# Mutating a nanobody against a bacterial UPF0033 domain

The target is a bacterial UPF0033 domain-containing protein: MVWNSDSHYSNTSSGNNATGHDLECDLRGLRCPMNWVRAKVWLETLPAGSVVRLRLDDARGARELPRAAEAEGYAVLDVVHDAKANEWQILLEK

The binder starts as this nanobody, numbered sequentially along its chain: DVQLQASGGGSVQAGGSLRLSCVASQNLLRFNVIGWYRQVPGSQRERVALIFDDIIVYAGSVEGRFTISRDNAKNSIYLQMNNLKPEDSAVYYCRAENRNIYWGQGTQVTVSS

Modelled complex:
């Protein structure tokens, strides 16, 4: 998938698509611990060192998943709350 | 094949500024993550700054002093480095990622006190 940085087009699909792009995993609709379990299965498909984004709509998951990831050796780069989209975005490095 | 060519390094006095450039051989729109890492001999490469779609992340040690940017028309990634410190001395590497990870060759930055 080719990332499109054109501001008019790159923003149009973020709210309508369960899977955004190859480095993003949509975990909305899942609760702890299944959101982290699903994320780990997906992360195994990517090279070591990959930087990825997880999307959650579970507030408890947004608090607990970063800790679980760090405990398993992933680096948590950022946790962003998008209140308009009612979701959290967690950036990780594998 | 993807090639990244970094340039703009050099020697400066502490407090000075440098601007690093990285030209990609392919359209930057093919990548979801672009950024800069740096490495001091004997250490692992460390993240300096990343752009993930619309999200920018900086290492705490450079936040407020460094600014990452991109120019898609020129297939170029930039790192503006202000208020440089001796501890910023390193080889700086640009990096681009989609399902694969691509590294530039590196450009040396040396900051003397």
């Amino acid at each position: 998938m080719v990332w499109n940085s054109d501001s008019h087009y790159s923003n149009t699909s973020s709210g309508n698509n369960a899977t955004g792009h190859d480095l993003e995993c949509d975990l909305r609709g899942l609760r702890c611990p299944m959101n982290w379990v699903r994320a780990k299965v997906w992360l195994e498909t990517l090279p070591a060192g990959s930087v990825v984004r997880l999307r959650l709509d579970d507030a408890r998951g947004a608090r607990e998943l970063p800790r679980a990831a760090e405990a398993e050796g992933y680096a948590v780069l950022d946790v962003v709350h998008d209140a308009k989209a009612n979701e959290w975005q967690i950036l990780l490095e594998k | 094949d993807v090639q990244l060519q970094a340039s703009g390094g050099g020697s400066v006095q502490a407090g000075g500024s440098l601007r690093l450039s990285c030209v990609a051989s392919q359209n930057l729109l093919r990548f979801n993550v672009i950024g800069w890492y740096r490495q001091v001999p004997g250490s692992q490469r460390e993240r300096v700054a990343l752009i993930f779609d619309d999200i920018i992340v900086y290492a705490g040690s450079v936040e407020g002093r460094f600014t990452i940017s991109r120019d898609n028309a020129k297939n170029s990634i930039y790192l503006q480095m202000n208020n440089l410190k001796p501890e910023d001395s390193a080889v700086y590497y640009c990096r681009a990622e989609n399902r694969n990870i691509y590294w530039g060759q590196g450009t040396q930055v040396t900051v003397s006190s």

Nothing here is measured in a lab: every structure and every outcome is a computed prediction.

## Round 1: L29->M

What is the verdict on L29->M? It is predicted to be neutral, so the starting design remains the reference, the best design so far. Binder position 29 lies in CDR1, and neither leucine nor the more flexible methionine makes lasting contact with the target.

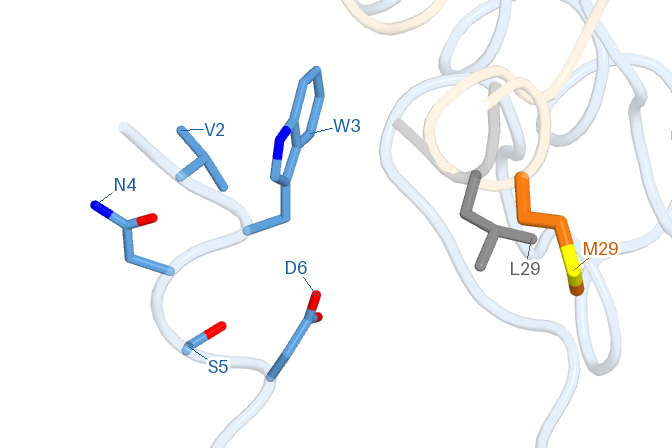
L29->M with target residues V2 to D6, showing the old side chain in gray, the new one in orange and the target in blue. Each close-up shows one of several predicted models, with close polar atoms joined by dashes; the discussion ignores those that don't recur across predictions.

## Round 2: L29->I

Would L29->I hurt how this binder sticks to the target? No, it likely has no real effect, and the reference stands. Isoleucine branches closer to the backbone than leucine, but it too has no stable partner on the target.

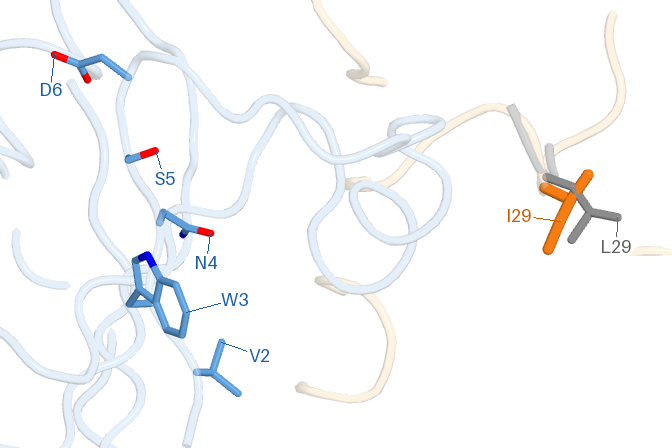
L29->I with target residues V2 to D6.

## Round 3: V33->L/F52->L

If V33->L/F52->L were made, would binding suffer? Yes, it is predicted to, and the pair is dropped. In CDR1, L33 meets target V51 just as valine does. In CDR2, the binder's F52 lies against target H21, L23, V51, V52, R53 and L91, whereas leucine lets go of H21 and V51. New contacts elsewhere, including a salt bridge from binder R95 to target E93, do not compensate. The aromatic ring probably covers this largely hydrophobic patch better, though either mutation could be responsible.

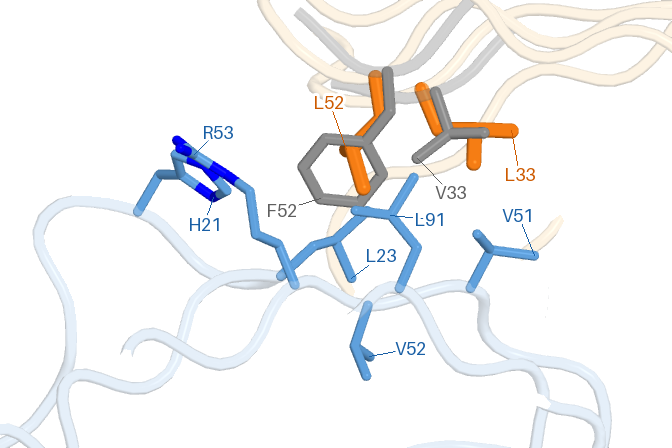
V33->L/F52->L with target H21, L23, V51, V52, R53 and L91.

## Round 4: F52->V/N98->W

Before F52->V/N98->W goes on an order sheet, is it expected to hurt binding? Yes, the prediction worsens, and neither mutation is kept. Valine retains only target L91 from the patch that F52 covers. In CDR3, N98 just grazes target L23, while tryptophan rests against target T19 and hydrogen-bonds to it. The binder shifts, its R95 pairs with target E93, and its E97 loses a hydrogen bond to target S50. Shrinking position 52 is a plausible cause, but it is not tested separately.

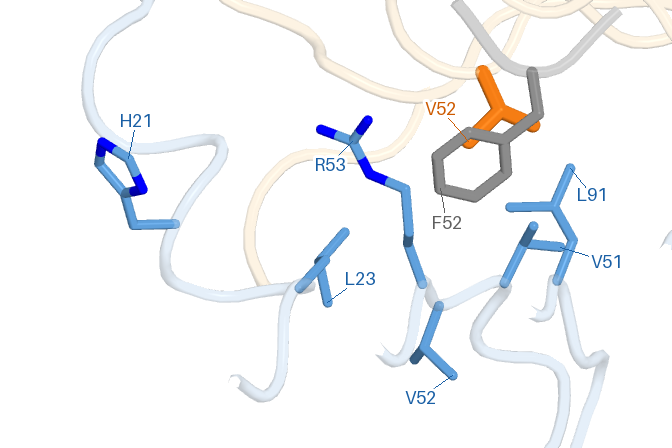
F52->V with target H21, L23, V51, V52, R53 and L91.

## Round 5: I55->R

Is it correct to say that I55->R outperforms the reference? Yes, it is predicted to bind better and becomes the new reference. The CDR2 isoleucine touches only target L91. Arginine keeps that contact, reaches target V80, forms a salt bridge with D78 and hydrogen-bonds to Q89. A long carbon chain with a positive tip seems well suited to these target strands, where hydrophobic side chains sit beside an acidic one.

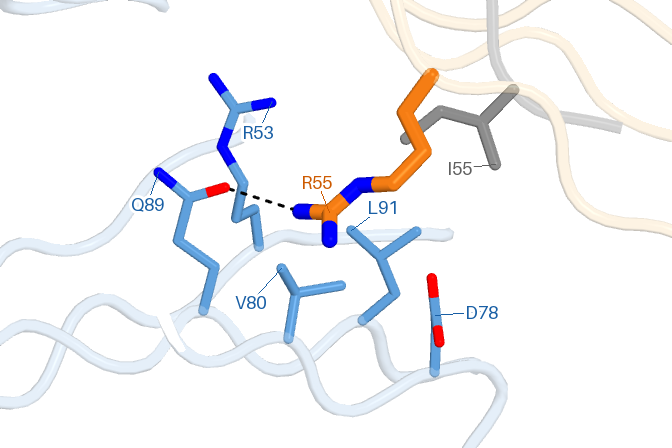
I55->R with target R53, D78, V80, Q89 and L91.

## Round 6: D54->R

So if D54->R is introduced, does binding go down? No, it is predicted to hold steady, and the reference stays I55->R. The binder settles a little differently, but neither side chain at this CDR2 position has a lasting target contact. That may be why even a charge reversal goes unnoticed.

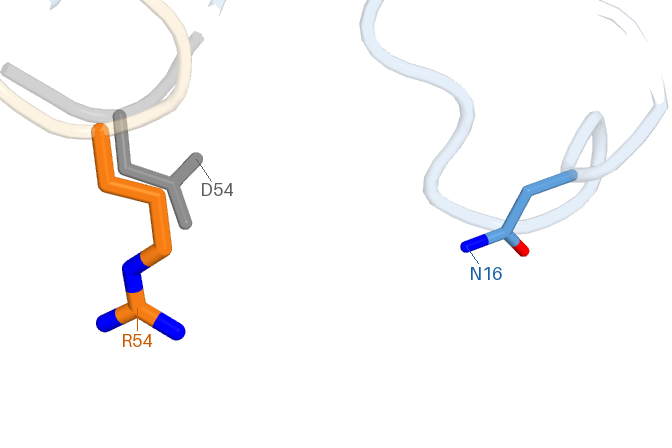
D54->R with target N16.

## Round 7: F52->L/R55->M

What is the verdict on F52->L/R55->M? It is detrimental in the prediction and is set aside. Leucine keeps target V51, V52 and R53 but loses H21, L23 and L91. Methionine preserves the hydrophobic contacts with target V80 and L91, yet gives up the D78 salt bridge and the Q89 hydrogen bond. Binder V33 reaches target L23, while binder D53 comes near the like-charged target E24. Both mutations remove plausible sources of grip, so their shares cannot be separated.

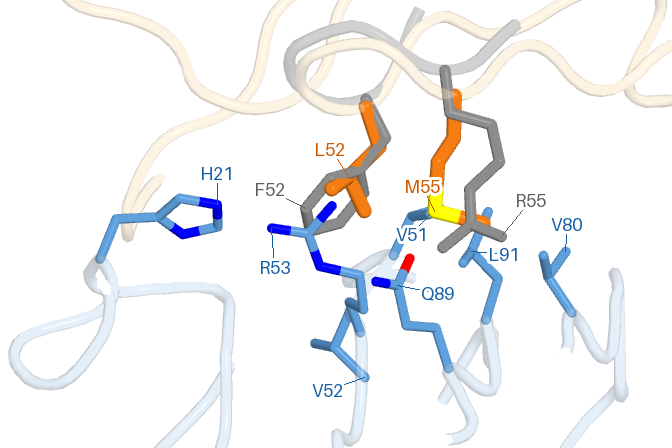
F52->L/R55->M with target H21, V51, V52, R53, V80, Q89 and L91.

## Round 8: R55->K

Would R55->K hurt how the binder sticks? No, little change is expected, and arginine stays. Lysine keeps the salt bridge with target D78 and the contact with L91, while losing V80 and the Q89 hydrogen bond. This suggests that a positive charge reaching D78 is the main advantage over the original isoleucine.

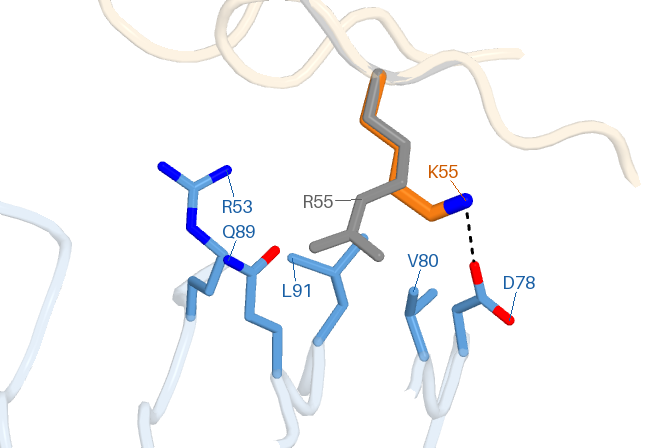
R55->K with target R53, D78, V80, Q89 and L91.

## Round 9: E97->Q

If E97->Q were made, would binding suffer? No, it is predicted to improve, and the reference is now I55->R/E97->Q. In CDR3, glutamate lies against target L23 and S50, hydrogen-bonding to S50 and to the V51 backbone. Glutamine loses the S50 hydrogen bond, keeps the rest and also nestles against V51. A neutral amide is probably easier to bury beside these hydrophobic residues than a charge with no salt-bridge partner.

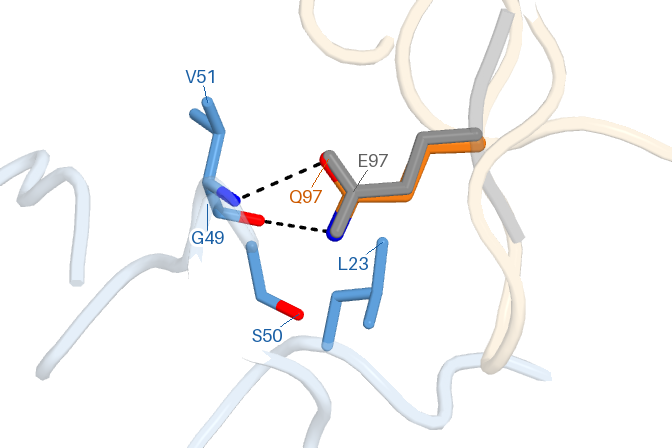
E97->Q with target L23, G49, S50 and V51.

## Round 10: L29->S

Before L29->S is ordered, should we expect it to hurt binding? No, it is essentially neutral in the model, and the reference is unchanged. Small, polar serine stays clear of the target, as the hydrophobic residues tried here do.

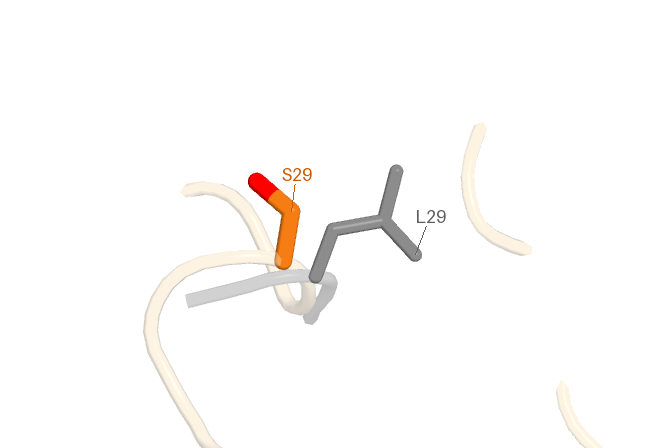
L29->S, with no target residue near enough to be drawn.

## Round 11: N32->P/V33->W

Does N32->P/V33->W outperform the reference? No, it is predicted to fall far short and is discarded. Both CDR1 positions keep their partners: target H21 and L23 for position 32, and target V51 for position 33. However, binder L50 and Q97 both lose their side-on contact with V51, although Q97 gains a hydrogen bond to target S50. The bulky tryptophan may crowd its neighbors away from V51, but this round cannot separate that from an effect of proline.

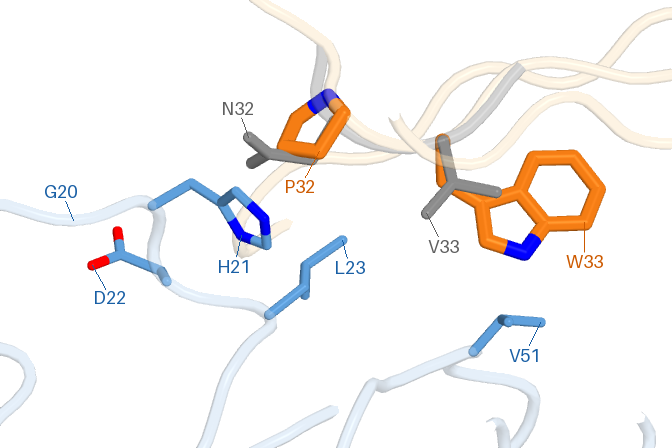
N32->P/V33->W with target G20, H21, D22, L23 and V51.

## Round 12: R95->K

So with R95->K, does binding go down? No, it holds steady in the prediction, and R95 is retained. Both CDR3 side chains hydrogen-bond to the backbone of target G49. Lysine adds a salt bridge with target E93, while binder Q97 eases away from target V51. Either long, positive side chain appears able to do the job.

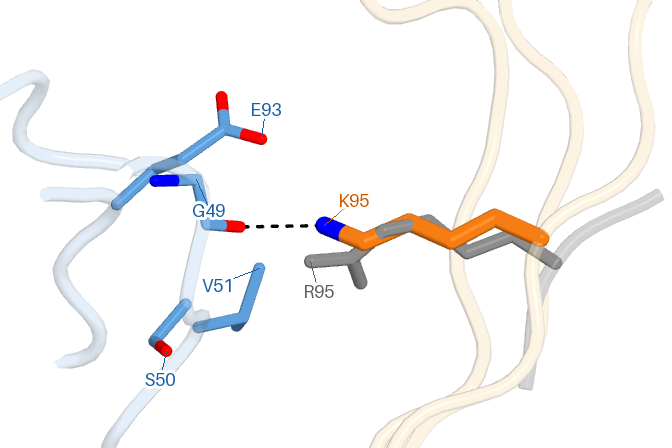
R95->K with target G49, S50, V51 and E93.

## Round 13: V57->R/N98->W

What is the verdict on V57->R/N98->W? It is predicted to be detrimental, so the reference stands. In CDR2, position 57 trades a hydrophobic contact with target L77 for a salt bridge with D78, which binder R55 already engages. W98 only brushes target D22 and L23, adding little over asparagine. Binder Q97 trades close contact with target V51 for a hydrogen bond to S50, and binder R99 loses its bond to the target T45 backbone. A second arginine at D78 may be redundant, or the tryptophan may disturb CDR3.

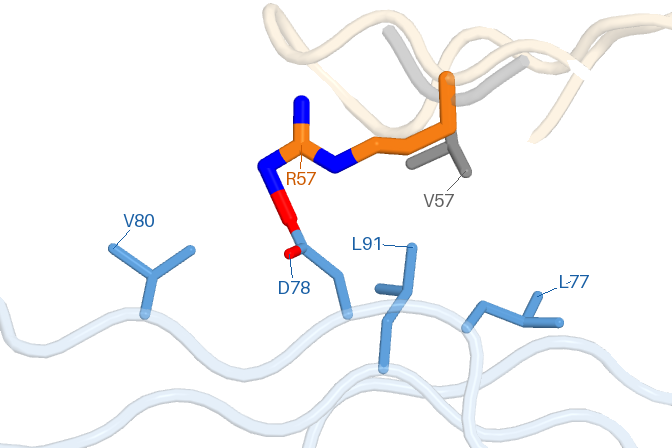
V57->R with target L77, D78, V80 and L91.

## Round 14: D53->Y/R99->N

Would D53->Y/R99->N hurt how the binder sticks? Yes, it is predicted to hurt badly, and it is not carried forward. The binder's D53, in CDR2, forms a salt bridge with target R53 and a hydrogen bond with H21. Tyrosine loses both, leaning on target G20 and bonding to its backbone instead. In CDR3, R99->N exchanges target D22 and the T45 backbone for a contact with A18. Binder N32 also loses target H21. With both loops altered, this round alone cannot assign the loss.

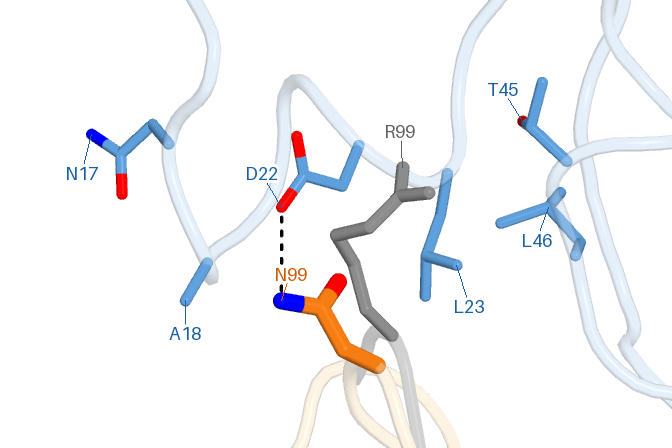
R99->N with target N17, A18, D22, L23, T45 and L46.

## Round 15: D53->Y

If only D53->Y were made, would binding suffer? Yes, the predicted loss is again large, and aspartate stays. Tyrosine hydrogen-bonds to the backbone of target G20 and L23, but the links to target R53 and H21 are gone, and binder Q97 slips from target V51. This mutation is therefore enough to cause a loss like that of round 14. The site seems to need a compact, negative partner for the target's arginine.

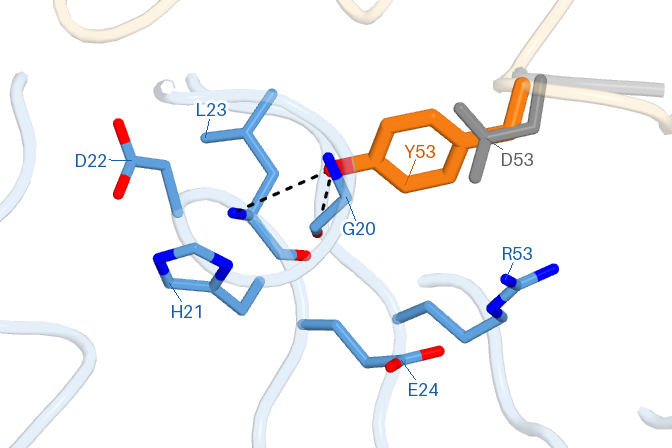
D53->Y with target G20, H21, D22, L23, E24 and R53.

## Round 16: L29->S/N32->P

Before L29->S/N32->P goes on the order sheet, is it expected to hurt binding? No, it is predicted to help, and both mutations join I55->R/E97->Q in the reference. S29 still has no target partner, and P32 keeps target L23 while releasing H21, so the contacts do not explain the gain. Since L29->S alone is neutral in round 10, the benefit likely involves proline, perhaps through stiffening CDR1, though it may need the serine too. The result also points to W33 as the likelier problem in round 11.

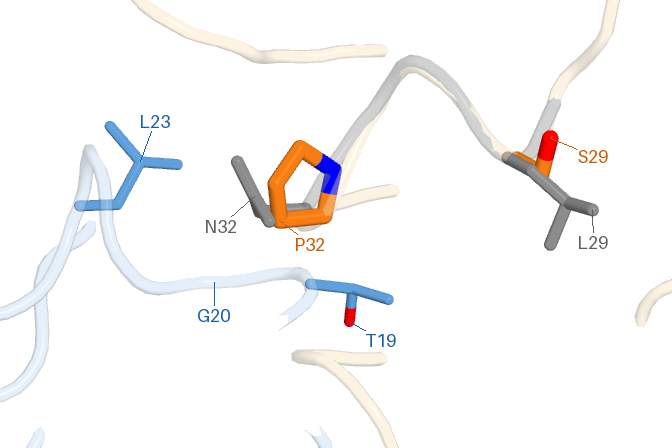
L29->S/N32->P with target T19, G20 and L23, the old binder laid onto the new pose.

## Round 17: R99->T

Does R99->T outperform the reference? No, its predicted binding is on par, so arginine remains. R99 touches target D22 and L46 and hydrogen-bonds to the backbone of T45, a helix residue. Threonine keeps only L46, and the binder repositions. Arginine's additional contacts therefore seem dispensable.

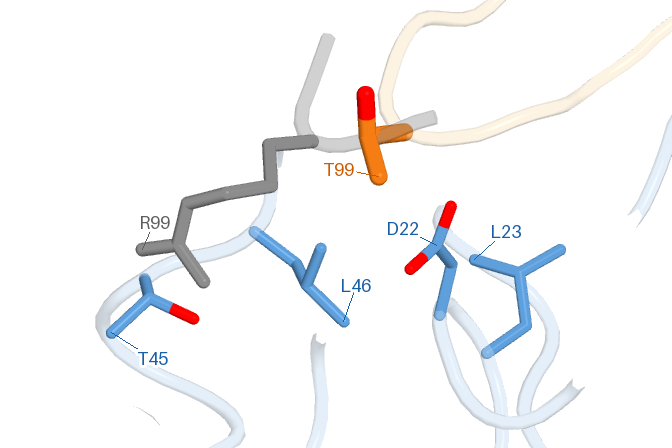
R99->T with target D22, L23, T45 and L46.

## Round 18: R95->H

So if R95->H is introduced, does binding go down? Yes, it is predicted to drop, and the reference is kept. Histidine loses the hydrogen bond to the target G49 backbone and finds no replacement. Binder Q97 also loosens from target V51, and binder R99 from target T45 and L46. Shorter and mostly uncharged, histidine probably cannot anchor CDR3 as arginine and lysine do.

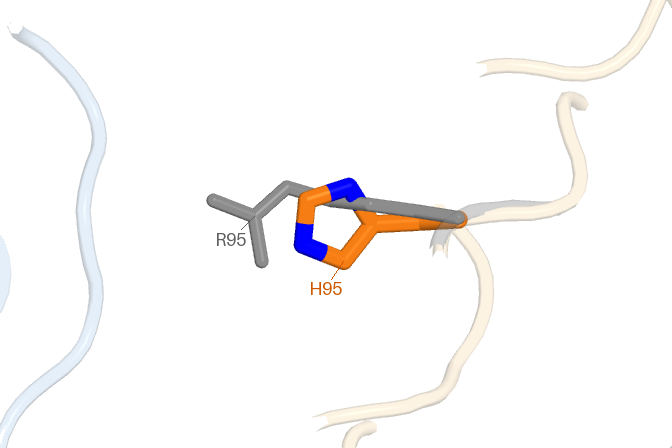
R95->H, the old binder laid onto the new pose, with no target residue near enough to be drawn.

## What does this target want from a binder?

The best design overall is L29->S/N32->P/I55->R/E97->Q, predicted to bind far better than the start, with a confidently modelled interface: DVQLQASGGGSVQAGGSLRLSCVASQNLSRFPVIGWYRQVPGSQRERVALIFDDRIVYAGSVEGRFTISRDNAKNSIYLQMNNLKPEDSAVYYCRAQNRNIYWGQGTQVTVSS

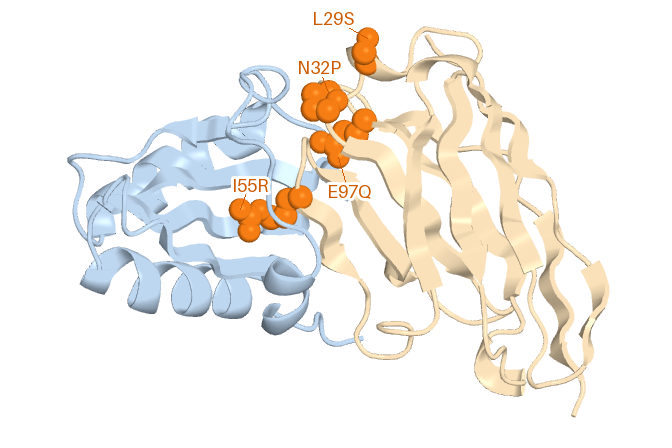
The final complex, with the target in pale blue, the binder in pale orange and the mutated side chains as orange spheres.

The predictions favor hydrophobic cover over target L23, V51, V52 and L91, centered on the binder's aromatic F52. Around it they favor matched charges: binder D53 against target R53, and arginine or lysine at binder position 55 against target D78. Framework residues Y37 and R47, never varied, engage target E93.

In CDR3, they favor a long, positive side chain at 95 to reach the target G49 backbone, and neutral glutamine at 97 to bond with the V51 backbone. In CDR1, they favor proline at 32, with serine at 29. Binder positions 29, 54 and 99 tolerate the single mutations tried.

The clearest things to avoid are tyrosine at binder position 53 and histidine at 95. The predictions also disfavor designs with a smaller residue at 52, a larger one at 33, methionine at 55, arginine at 57 or tryptophan at 98, although each of these appears only alongside another mutation.